The target is the ribonuclease P protein component of Vagococcus lutrae.

Target sequence: MKKKFRIKQEKEFREIMQLKNSFANRHLIIYIRHHNQYHHPRVGLSVGKKLGNAVKRNQVKRYLRQAMQGVFAELPPDIDIILIARPQAANLSYYEMEKNLHHVLRLADIWKDKQ

Starting nanobody, numbered sequentially along the chain: QVQLQESGGGLVQAGGSLRLSCAASGNTSGIHDMGWYRQAPGKERELVASIISPGIIRYADSVKGRFTISRDNAKNTVYLQMNSLKPEDTAVYYCAALAVVLSSDGRVRLDIDRYWGQGTQVTVSS

Predicted complex (target, then binder):
């Protein structure tokens, strides 16, 4: 994912989270801001220390980046998303991670399953 | 930092009902899960019920069909309606919340912390 599509600054995380526009399932939490001024989706990822050691956290981050890349073109074009992996996500396979990502995006009404 | 305040515990006869409430205060913007745990003397604390969102609720098998968890997001309050109480339900009931917390050390890291209330005693006499 190109750097221009990433949210990295603490100030932006804080601003987006303060909107309280969030959705969660047992494995993932997302925070959403609509109508950004960049006219393309932006994504911030976080995996906290309680999920596991650095190797495990990096594996989870890789899975989530790959799953997010798979949906990126179909996201609203002006959306900011903060995606947080809960500790229970540590041992999910890639396909389970992708399923959980789709589910939490559906809860937020920004993803439609393809039949 | 989240503070949880339980209320509604007490003494009740078997077959009776109680309603527990738990109000969250402080930095509540990051709270996602709220729920109830209980601990009987000599036993480990166990999940009773939890709620993430209206469609994602979990009950312990021992209380399913008798207890109902609900949540008022505007008040940051979770409720536990306990019906058909049994002596085995006697325990200290603890409110719990899971909240997303931005790291205070200046690095961008989001952790999920668990917060506990002080507990409220529920005693069911036969």
């Amino acid at each position: 994912m190109k750097k221009k599509f990433r949210i990295k600054q603490e100030k932006e995380f804080r601003e987006i989270m303060q909107l309280k526009n969030s959705f969660a399932n047992r494995h993932l939490i997302i925070y959403i801001r609509h109508h950004n001024q960049y006219h393309h989706p932006r994504v911030g990822l976080s995996v906290g220390k309680k999920l596991g050691n650095a190797v495990k956290r990096n594996q989870v981050k890789r899975y989530l980046r790959q799953a997010m890349q798979g949906v990126f073109a179909e996201l609203p074009p002006d959306i900011d998303i903060i995606l947080i992996a809960r500790p229970q996500a540590a041992n999910l396979s890639y396909y389970e991670m992708e399923k959980n990502l789709h589910h939490v995006l559906r809860l937020a009404d920004i993803w439609k399953d393809k039949q | 930092q989240v503070q949880l305040q339980e209320s509604g515990g007490g003494l009740v006869q078997a077959g009776g009902s109680l309603r527990l409430s738990c109000a969250a205060s402080g930095n509540t913007s990051g709270i996602h899960d709220m729920g109830w745990y209980r601990q009987a003397p000599g036993k480990e604390r166990e999940l009773v019920a939890s709620i993430i969102s209206p469609g994602i609720i979990r009950y312990a098998d021992s209380v399913k069909g008798r207890f109902t968890i609900s949540r008022d997001n505007a008040k940051n309050t979770v409720y536990l309606q306990m019906n058909s109480l049994k002596p085995e339900d006697t325990a200290v009931y603890y409110c719990a919340a899971l909240a997303v917390v931005l790291s205070s050390d200046g690095r961008v890291r989001l952790d999920i912390d668990r917060y506990w209330g002080q507990g409220t005693q529920v005693t069911v006499s036969s």

Every structure here is predicted, and every binding outcome is inferred from those models rather than measured.

## Variant 1: D33F/V100W

D33F/V100W ranks far lower than the starting design, our first template. In the template, Asp33 of CDR1 forms a salt bridge with target Arg86, and Val100 of CDR3 rests against target Met17 and Ile84. The variant has no reliable pose, so lost charge pairing and crowding are only possible explanations.

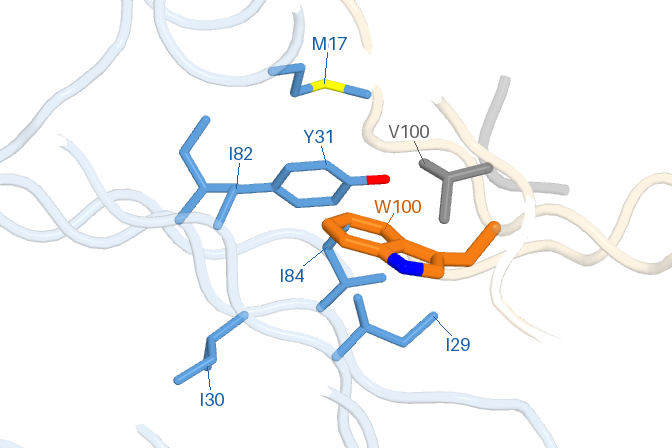
V100W laid onto the template's pose, with the old side chain gray, the new one orange and target residues, including Met17, Tyr31 and Ile84, blue. The close-ups each come from a single predicted structure, whose polar contacts are dashed; only those that persist from model to model count as bonds in the text.

## Variant 2: V108H

V108H, in CDR3, is expected to hurt badly. Valine packs against target Glu10 and Phe13, whereas histidine leaves Phe13 and hydrogen-bonds to the backbone of target Lys8 and Glu10. The new polar contacts apparently cannot replace a nonpolar fit against the ring.

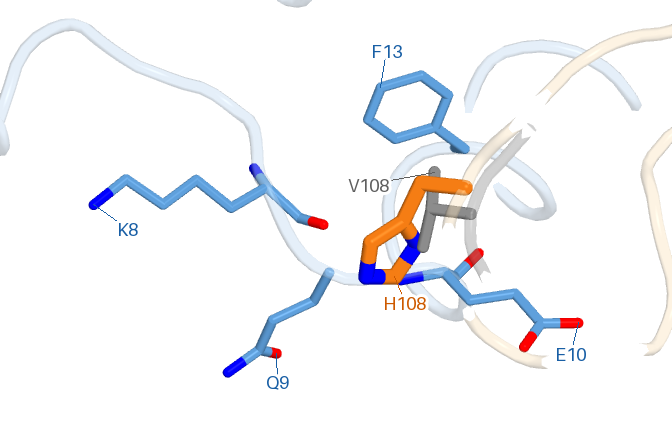
V108H beside target Lys8, Gln9, Glu10 and Phe13.

## Variant 3: D33F/S53W/D113W

D33F/S53W/D113W underperforms heavily in silico. Binder Asp33 and Asp113 had salt bridges with target Arg86 and Lys50, and their aromatic replacements find no stable partner. Trp53 in CDR2 gains a main-chain hydrogen bond to target Ala24, probably poor compensation for two ion pairs.

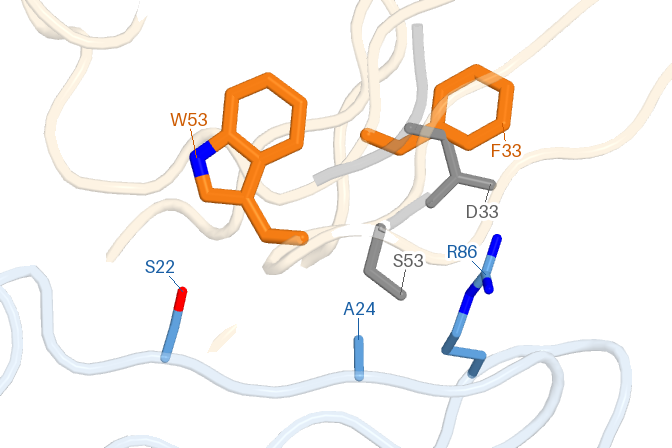
S53W and D33F with target Ser22, Ala24 and Arg86.

## Variant 4: D33E

D33E ranks higher and becomes the template. The salt bridge to target Arg86 survives, while neighbouring binder His32 gives up target Tyr31 and packs against Arg86. The extra methylene may let both CDR1 residues settle more comfortably around the arginine.

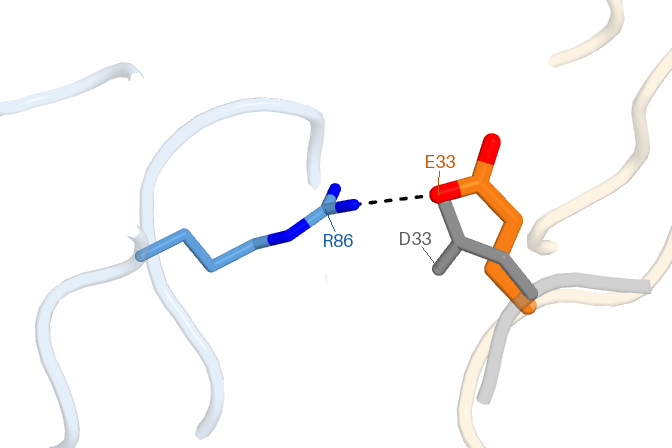
D33E beside target Arg86.

## Variant 5: R58E

R58E, in CDR2, ranks level with the template and is not kept. Arginine lay against target Arg26, two positive charges together, and glutamate makes a salt bridge there instead. Binder Ile57 loses its backbone hydrogen bond to Arg26, which may cancel the gain.

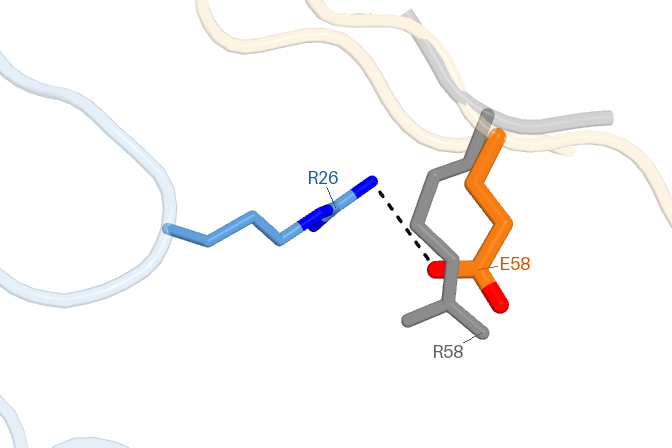
R58E beside target Arg26.

## Variant 6: H32F/I112V/D113Y

Together, H32F/I112V/D113Y are expected to hurt. Phe32 retains histidine's packing against target Ile29 and Arg86 but cannot hydrogen-bond to the arginine. Val112 keeps the backbone bond to target Lys50 yet no longer reaches Arg86, and Tyr113 only grazes Lys50. Losing the Lys50 salt bridge is a plausible cost, though no mutation is isolated.

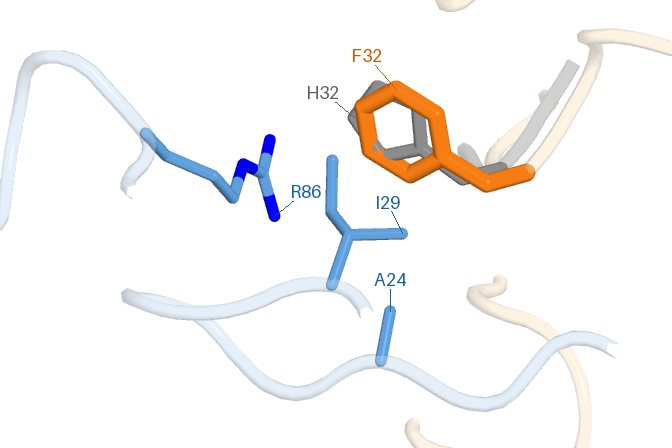
H32F with target Ala24, Ile29 and Arg86.

## Variant 7: T28D/G30F/L110W

With T28D/G30F/L110W, the design ranks lower. Two formerly marginal CDR1 positions engage: Asp28 pairs with target Arg14, and Phe30 lies against target Arg14, Met17, Gln18 and Tyr31. In CDR3, Trp110 loses leucine's contact with target Ile84. The pose shifts and binder Glu33 parts from target Arg86, so the added bulk may win new contacts at the expense of better ones.

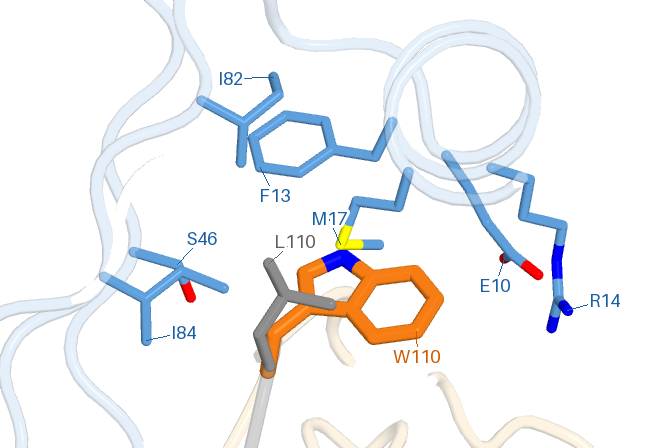
L110W among target Phe13, Arg14, Met17, Ser46 and Ile84.

## Variant 8: D105G

D105G makes essentially no predicted difference, and the template stays. Neither residue holds a lasting contact with the target, which probably explains the tolerance at this CDR3 position.

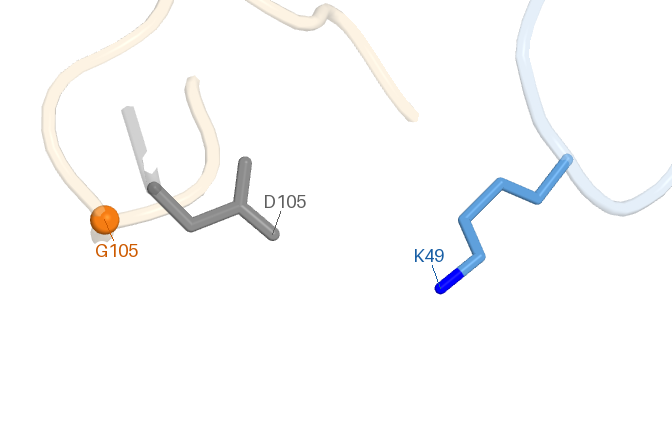
D105G with target Lys49.

## Variant 9: L102E

L102E, in CDR3, ranks far lower. Leucine lies against target Glu10 and Arg14. Glutamate forms a salt bridge with Arg14 but also brings its negative charge close to Glu10. With opposite charges side by side, a neutral residue packed along their carbon stems seems the better fit.

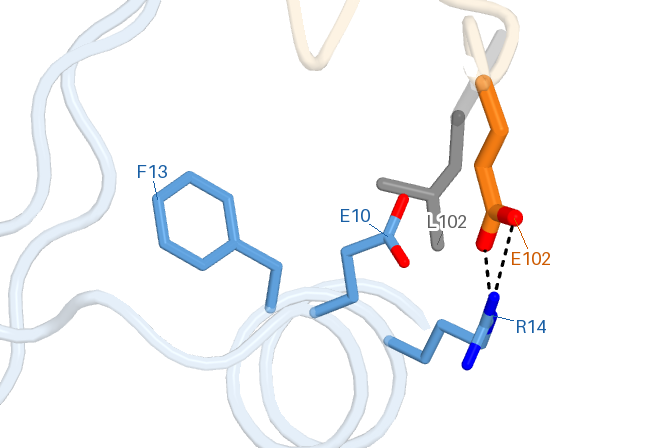
L102E beside target Glu10, Phe13 and Arg14.

## Variant 10: H32V

H32V roughly matches the template in silico and is set aside. Valine keeps the contact with target Ile29 but drops histidine's packing and hydrogen bond with target Arg86. Those contacts look dispensable, although new packing between binder Asp111 and target Gly48 may compensate.

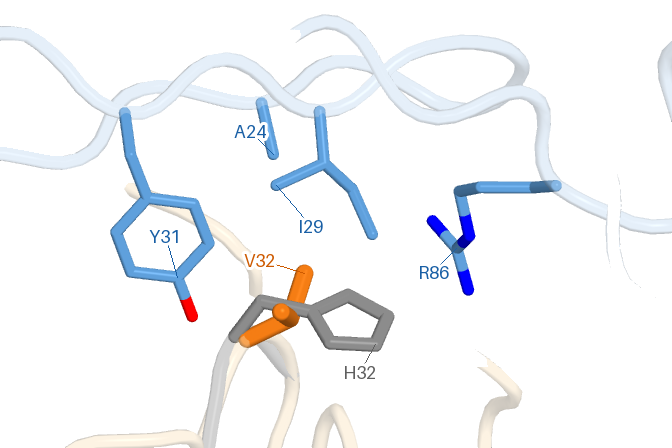
H32V with target Ala24, Ile29, Tyr31 and Arg86.

## Variant 11: V100W/I112D

V100W/I112D is expected to hurt severely. The template places Val100 against target Met17 and Ile84, and Ile112 against target Arg86, but the variant cannot be positioned with confidence. Both variants carrying Trp100 so far behave this way, suggesting limited room, though each has a second mutation.

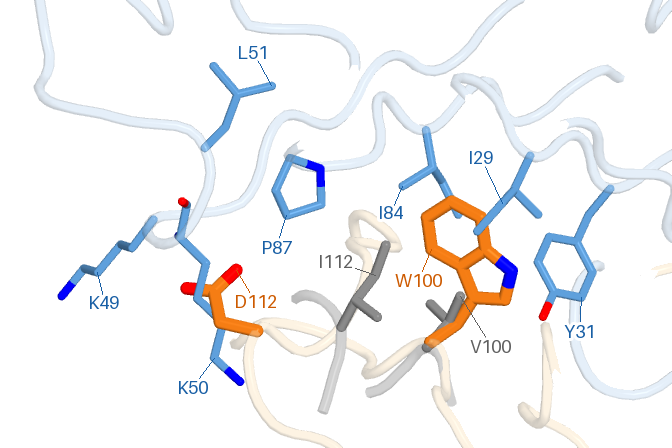
V100W/I112D laid onto the template's pose, with target residues including Ile29, Tyr31, Lys50 and Ile84.

## Variant 12: I56L/R58K

The ranking hardly moves with I56L/R58K, so neither mutation is retained. Leu56 still touches target Asn25, but both CDR2 positions largely withdraw from target Arg26. Elsewhere, binder Asp105 pairs with target Lys49. These conservative swaps appear to trade contacts of similar worth.

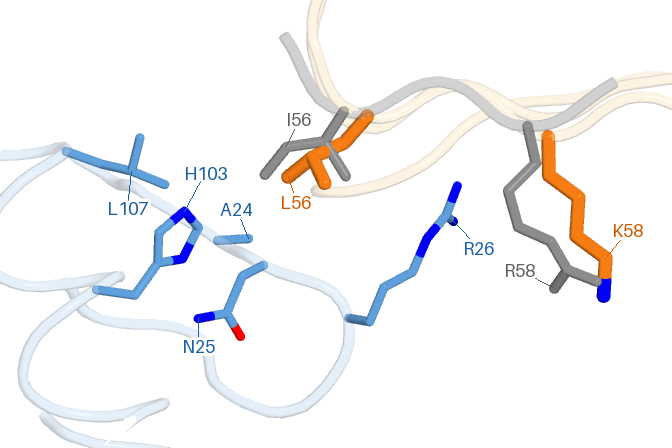
I56L/R58K with target Ala24, Asn25, Arg26, His103 and Leu107.

## Variant 13: L98W/L110V

L98W/L110V outperforms the template in silico, and both CDR3 mutations join D33E. Val110 preserves leucine's packing against target Phe13, Met17 and Ile84, along with the backbone bond to target Ser46. Trp98, like the leucine before it, only brushes target Arg86. The contacts do not explain the gain or show which mutation supplies it.

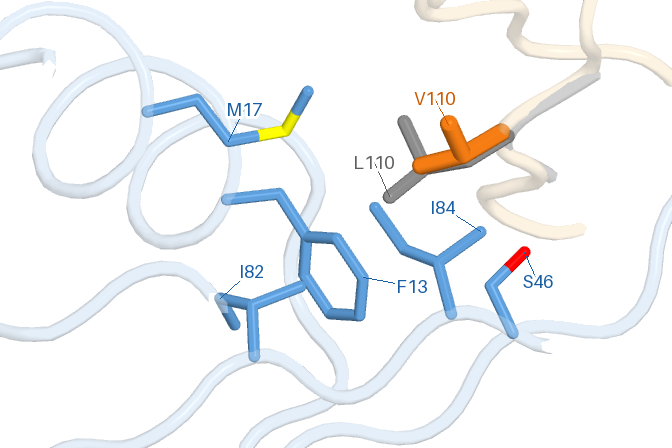
L110V among target Phe13, Met17, Ser46, Ile82 and Ile84.

## Variant 14: L102R

In silico, L102R underperforms the new template by a wide margin. Leucine sat against target Glu10, Phe13 and Arg14, while arginine finds no steady partner. The pose moves, and binder Val100 loses target Met17. With glutamate also disfavoured, this site seems to need nonpolar packing more than either charge.

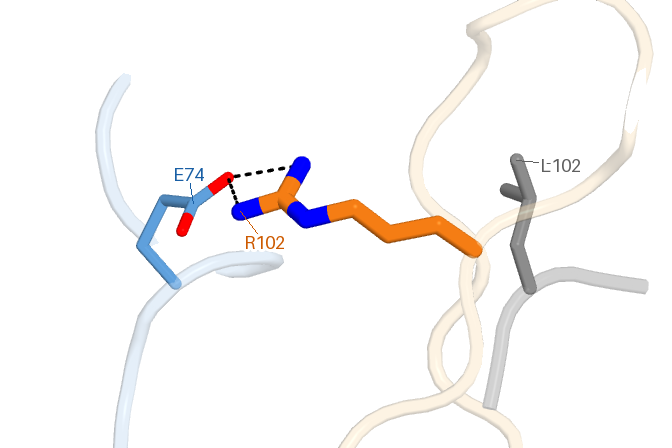
L102R with the old binder laid onto the new pose, showing target Glu74.

## Variant 15: H32F/R58E/V108A

H32F/R58E/V108A is expected to help and is carried forward. Phe32 keeps the packing against target Ile29 and Arg86 without the hydrogen bond, and Glu58 replaces repulsion with a salt bridge to target Arg26. Ala108 still touches target Glu10 and Phe13 and adds a backbone hydrogen bond to Glu10, perhaps because a smaller side chain lets the loop approach. R58E alone was neutral on an earlier template, and H32F appeared in a lower-ranked set, so credit belongs to the combination.

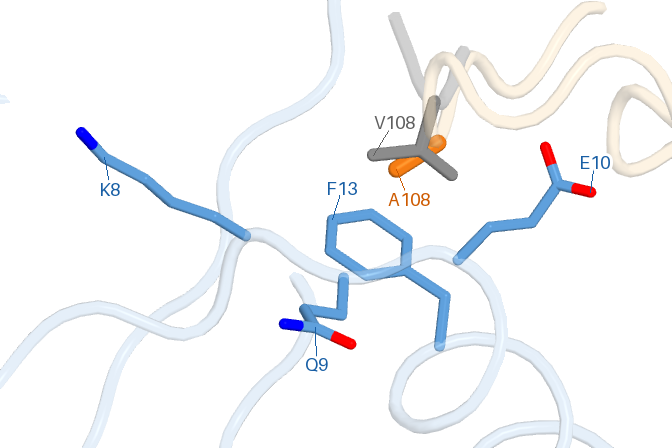
V108A beside target Lys8, Gln9, Glu10 and Phe13.

## The resulting design

The best design carries H32F/D33E/R58E/L98W/V108A/L110V. It ranks far higher than the start, and its interface is confidently predicted.

Final sequence: QVQLQESGGGLVQAGGSLRLSCAASGNTSGIFEMGWYRQAPGKERELVASIISPGIIEYADSVKGRFTISRDNAKNTVYLQMNSLKPEDTAVYYCAAWAVVLSSDGRARVDIDRYWGQGTQVTVSS

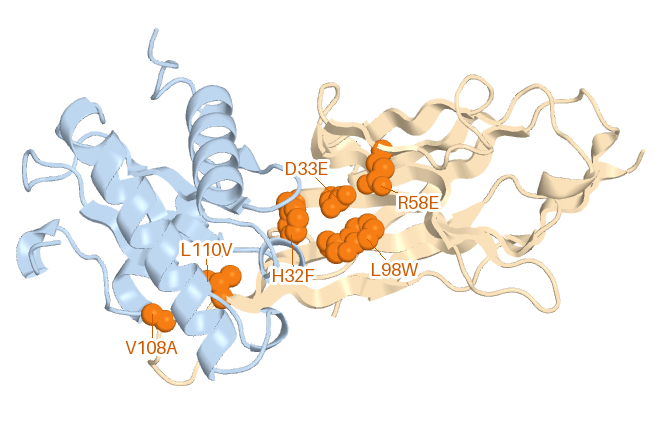
The whole final complex, with the target pale blue, the binder pale orange and side chains that differ from the start as orange spheres.

## What this target wants

The predictions favor modest nonpolar side chains in CDR3 against the target's Phe13, Met17 and Ile84 patch: valine at binder position 100, leucine at 102, alanine or valine at 108, and valine or leucine at 110. Backbone hydrogen bonds to target Glu10, Ser46 and Lys50 hold that loop in place.

Around this core, they favor acidic binder residues facing basic target ones: Glu33 with Arg86 and Arg26, Asp113 with Lys50, and Glu58 with Arg26, although that last pair brought no gain alone. Glutamate is preferred over aspartate at 33. Binder position 32 accepts several side chains that reach target Ile29, while binder Ile52 and Ile56 cover the target around Ala24 and Asn25.

The clearest things to avoid are a charge at binder position 102 and histidine at 108. Tryptophan at 100 or 110, aspartate at 112 and aromatics replacing the acids at 33 or 113 also look unfavorable in the models, though that evidence comes only from combined mutations.